The target is a CBS domain-containing protein from Gammaproteobacteria.

Target sequence: MDVKYLLRRKESANHFGVSPEQRLTDAVRLMMQHRIGSLVVMEDEKLVGIISERDVMRAADDHLDRFRDVQVKDVMTSDPVTCTAEMTVDDAMDTLLHNATGNRIRHLPVLSDGQLVGVISIGDIIQALLTETRFENRLLKHYIKNWPEEGL

Starting binder: DDFRRDLERAAKAGLRAAEAEKLFRRNGEDLRFVLAEQFRDFFPVAFHVFDAADDFVFRADDGDDFDDFVDFEEITDEVFFFFLEFLLPLADA

All structures and binding outcomes here come from computed models of the complex, and none is measured.

Round 1 is A53→S, at a binder helix 2 alanine that just grazes target R106. If you make this mutation, predicted binding goes down, so the starting design remains the incumbent. Serine grazes R106 too, so the contacts don't explain the drop, though its lower helix propensity may contribute.

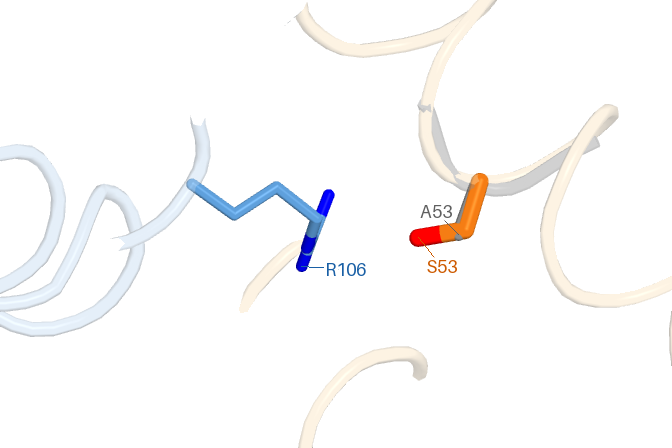
A53→S beside target R106, with the old side chain gray, the new one orange and the target blue. Throughout, dashed lines are the polar contacts of just the one model drawn; the text follows the consensus of the predictions, so the two can differ.

Round 2 combines A53→I, F58→V and L87→E. Binder A53 lies near target R106, F58 rests on target L97, and L87, in helix 3, nestles among target V28, A60 and F67. In the model, this leaves the binder far worse, with no reliable placement on the target. Burying a charge at 87 is a plausible cause, but it isn't tested alone.

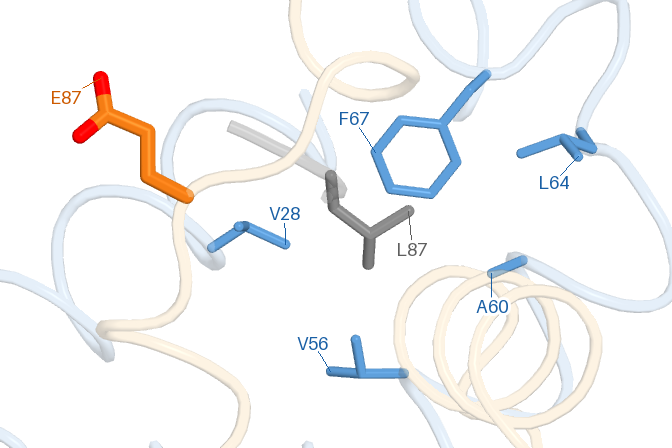
L87→E, overlaid on the earlier design's pose, among target V28, V56, A60, L64 and F67.

Round 3 tries F47→Y, D55→E and F80→M. Binder F47 contacts target M57 and D61, D55 pairs with target R104, and F80 sits against target M31, E53 and V56. The variant is predicted to be far inferior to the incumbent. No dependable complex emerges, so I can't tell which mutation is responsible.

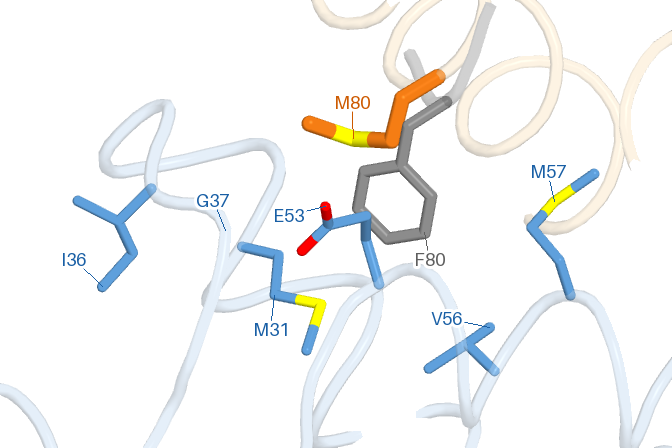
F80→M with target M31, I36, G37, E53, V56 and M57.

Round 4 brings D2→R, V57→I and F66→P. Binder D2 has no consistent partner, V57 touches target I122 and I126, and F66 covers target I126 and L130. The computed verdict is inconsequential, and the incumbent stays. R2 still has no partner, I57 keeps only I122, and P66 merely brushes target N137. The lost packing seems dispensable here, or is offset.

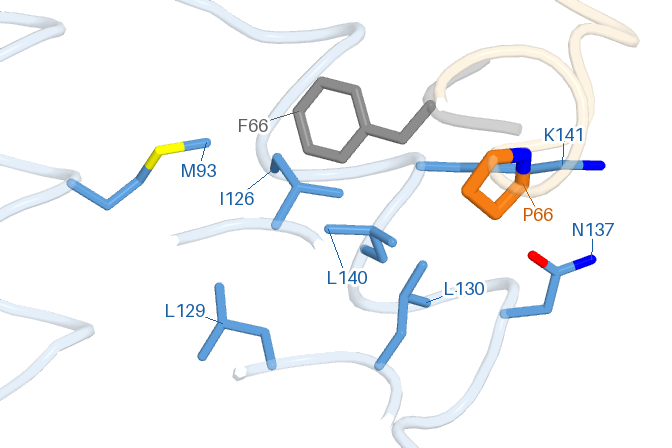
F66→P with target residues including I126, L130 and N137.

Round 5 is R40→M, at a helix 2 arginine that leans on target L64 and forms a salt bridge with target D65. The predicted direction for binding is downward. Methionine keeps the L64 contact but cannot pair with D65, which probably explains the loss. Helix 3 also sheds some packing against target V28, M31 and M32.

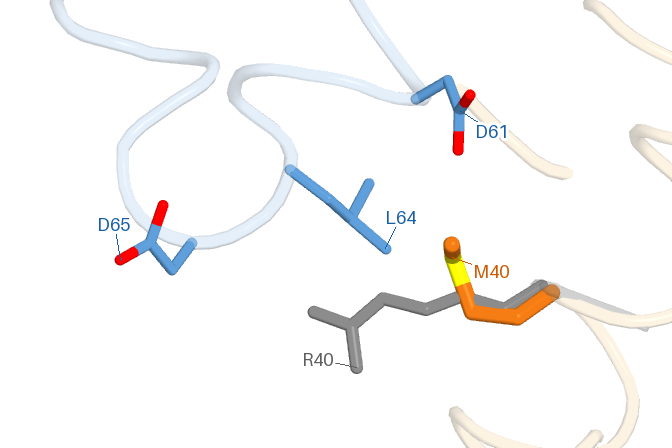
R40→M beside target D61, L64 and D65.

Round 6 makes F69→L, V70→A and E73→I in helix 3. Binder F69 contacts target I122 and I126, V70 skims target Q127 and L130, and E73 skims target S121 and G123. Against the incumbent, the model calls this about equivalent, so it isn't kept. L69 holds only I126 while I73 picks up I122, which looks like an even trade.

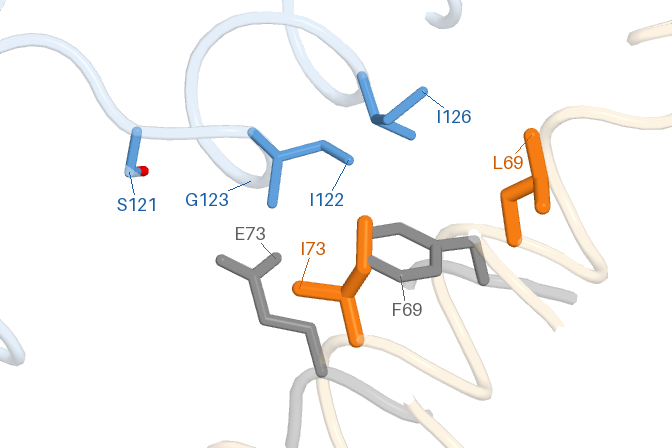
E73→I and F69→L with target S121, I122, G123 and I126.

Round 7 tries F39→L, F43→L and V70→L. Binder F39 lies on target L64, F43 lies on target A60 and D61, and V70 hardly reaches target Q127 and L130. If you make these mutations, predicted binding goes up, and this becomes the incumbent. L39 keeps L64, L43 adds target M57, and L70 settles against target I126, Q127 and L130. Leucine may fit better at 43 and supply reach that valine lacks at 70, but the credit belongs to the set.

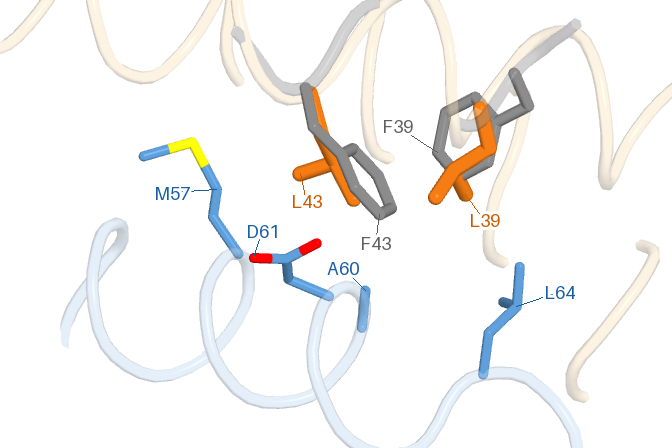
F43→L and F39→L with target M57, A60, D61 and L64.

Round 8 combines D54→E, F83→W and D92→W. Binder D54 bridges target R54 and R106, F83 presses on target V56, M57 and A60, and loop residue D92 pairs with target R29. The modelled binder comes out far worse and finds no trustworthy binding position. The longer acid could misalign its salt bridges, W83 could crowd its site, and W92 gives up a charge.

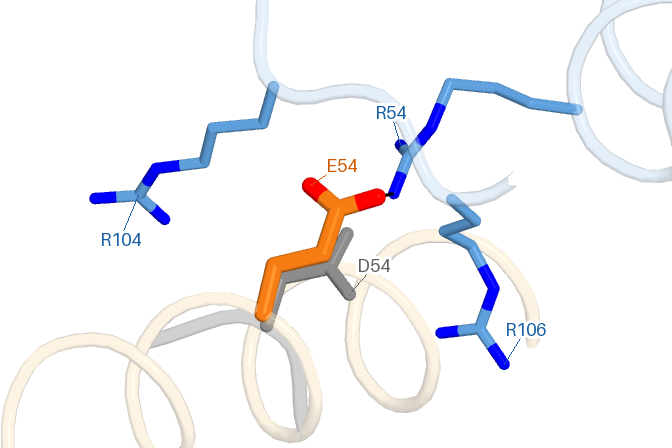
Binder D54→E with target R54, R104 and R106.

Round 9 is D51→Q, at a helix 2 aspartate paired with target R54. The prediction puts this far below the incumbent. Neutral glutamine loses the salt bridge and only brushes target R104, while binder L39, F50 and F83 each lose some packing. This arginine-rich patch apparently needs a negative charge at 51.

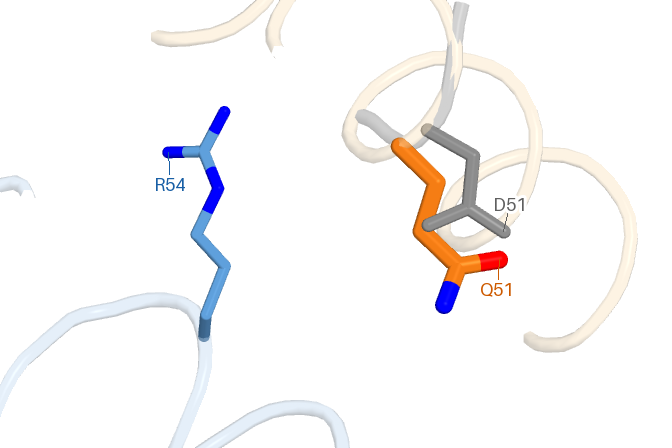
D51→Q beside target R54.

Round 10 brings F47→Y, F58→M and L84→D. Binder F47 contacts target M57 and R58, F58 contacts target L97 and R104, and L84 sits among target V28, M31 and M32. The computed verdict is strongly detrimental, with no credible pose to inspect. Aspartate in that greasy patch is an obvious suspect, although F47→Y was also part of round 3's large drop.

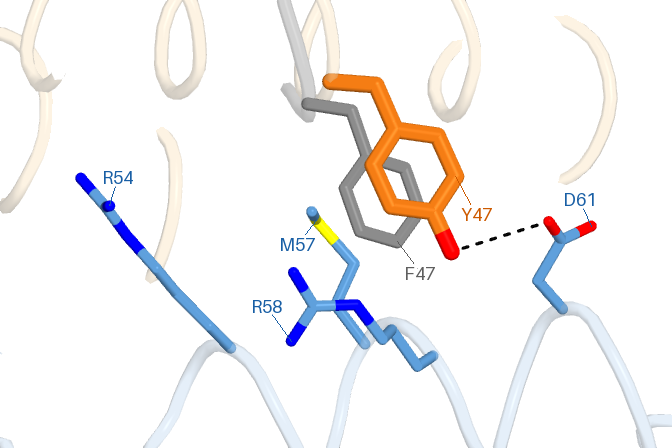
F47→Y with target R54, M57, R58 and D61.

Round 11 makes F50→N, F66→L and A91→M. Binder F50 spans target E53, R54, M57 and R106, F66 touches target M93, I126 and L130, and A91 meets target T25 and F67. Predicted binding heads downward. N50 retains packing only with M57, plus a backbone hydrogen bond to R106. L66 loses M93, and M91 adds target V28. I suspect the loss of the broad ring at 50, though it isn't isolated.

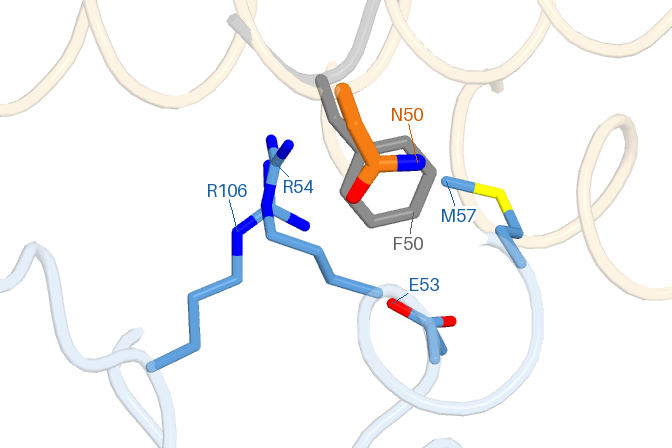
F50→N with target E53, R54, M57 and R106.

Round 12 is F58→D, at a helix 2 phenylalanine lying against target L97 and R104. Compared with the incumbent, it is predicted to bind better, and it takes over. D58 trades that packing for a salt bridge with R104. The gain could come from the new charge pair, from removing a bulky ring beside a charged patch, or both.

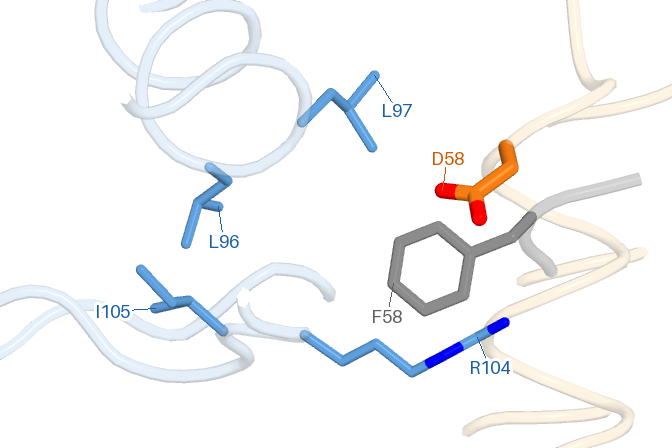
F58→D with target L96, L97, R104 and I105.

Round 13 tries D58→A, F69→K and E73→L. Binder D58 pairs with target R104, F69 contacts target I122 and I126, and E73 rests on target G123. Make these together and predicted binding rises, so all are carried forward. A58 loses the salt bridge and just grazes target L97, K69 keeps I126, and L73 takes up I122. Leucine plausibly suits that nonpolar surface better than glutamate, though round 6's similar swap came with no net gain. The bridge at 58 is evidently optional in this combination.

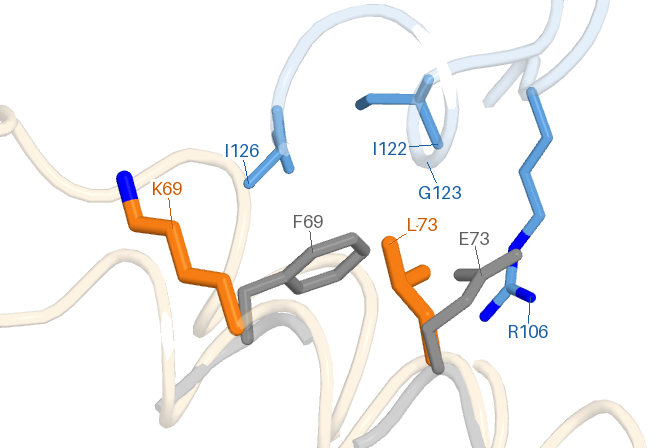
E73→L and F69→K with target R106, I122, G123 and I126.

Round 14 combines E21→H, F47→Q and L90→F. Binder E21 has no regular partner, F47 covers target M57, R58 and D61, and L90 skims target L64. In the model, this appears to leave the binder worse. H21 remains unengaged and F90 gains packing on L64, but Q47 makes only glancing contacts. Binder F80, F83 and L87 lose packing too, so the ring at 47 may help seat the wider interface.

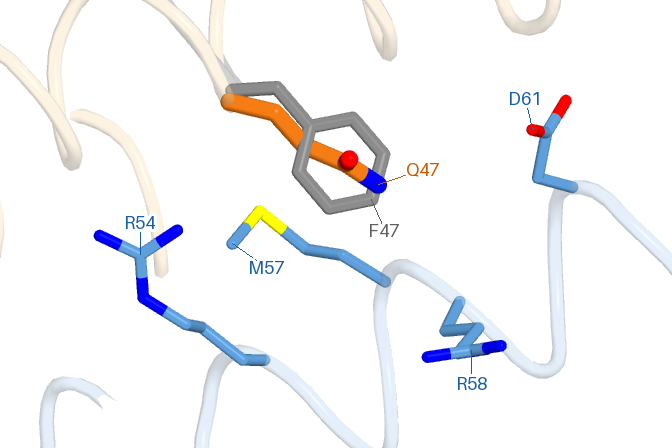
F47→Q with target R54, M57, R58 and D61.

Round 15 brings V57→Q, E85→I and A91→E. Binder V57 touches target I122, E85 brushes target M32, and A91 tucks against target T25 and F67. Expected binding is far inferior to the incumbent's, and the pose is too uncertain to read. Putting polar or charged groups into the nonpolar contacts at 57 and 91 is a possible reason.

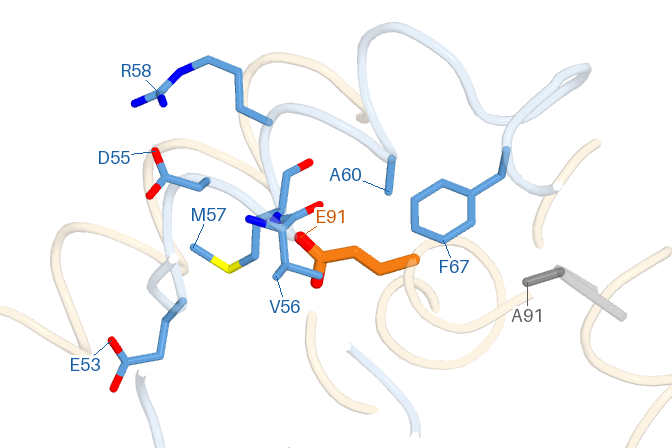
A91→E, overlaid on the earlier design's pose, with target residues including V56, M57, A60 and F67.

Round 16 makes A53→L, F66→P and D67→E. Binder A53 grazes target R106, F66 covers target I126, L129 and L130, and D67 touches target L130 and pairs with target R134. The model's verdict is strongly detrimental. L53 still only grazes R106, P66 keeps just L130, and E67 preserves the salt bridge. Proline can disrupt a helix, but round 4 tolerated it, so the changed background or the accompanying mutations probably matter.

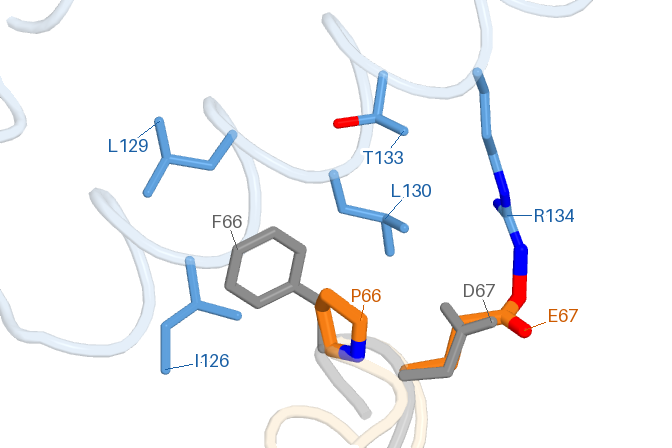
F66→P and D67→E with target I126, L129, L130, T133 and R134.

Round 17 is L43→Y, at a leucine contacting target M57, A60 and D61. Predicted binding moves down, and the incumbent stays. Tyrosine hydrogen-bonds to the A60 backbone but loses M57, and binder R40 parts from target L64 and D65. Since phenylalanine here also lacked the M57 contact, an aromatic ring may simply fit less well than leucine.

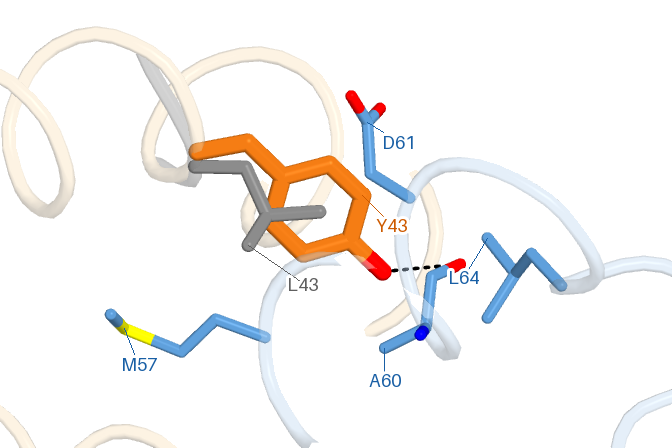
L43→Y with target M57, A60, D61 and L64.

The best design overall is the one from round 13, carrying F39→L, F43→L, F58→A, F69→K, V70→L and E73→L. It is predicted to bind far better than the start, with a confidently modelled interface.

Final binder: DDFRRDLERAAKAGLRAAEAEKLFRRNGEDLRFVLAEQLRDFLPVAFHVFDAADDFVARADDGDDFDDKLDFLEITDEVFFFFLEFLLPLADA

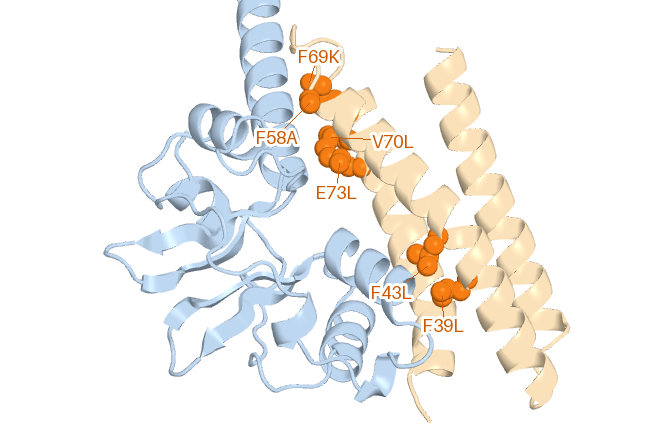
The final complex, with the target pale blue, the binder pale orange and side chains that differ from the start as orange spheres.

For this target, the predictions favor acids on binder helix 2 facing target R54, R104 and R106. Binder D51 has the clearest support, with D54 and D55 making neighboring salt bridges. They also favor arginine at binder 40, opposite target D65, and leucine over tyrosine at 43. Phenylalanines at 47 and 50 look worth keeping around target M57, although that evidence comes from combined mutations.

On helix 3, the models favor nonpolar side chains at binder 80, 83, 84, 87 and 91, covering the patch formed by target V28, M31, M32, V56 and F67. Leucines at 70 and 73, facing target I126 and I122, each belong to an improving set. Binder 58 and 69 don't seem to need aromatic rings.

The predictions argue against removing the charge at binder 40 or 51 and against serine in place of A53. Less directly, they also argue against putting acids into the nonpolar contacts at 84, 87 and 91.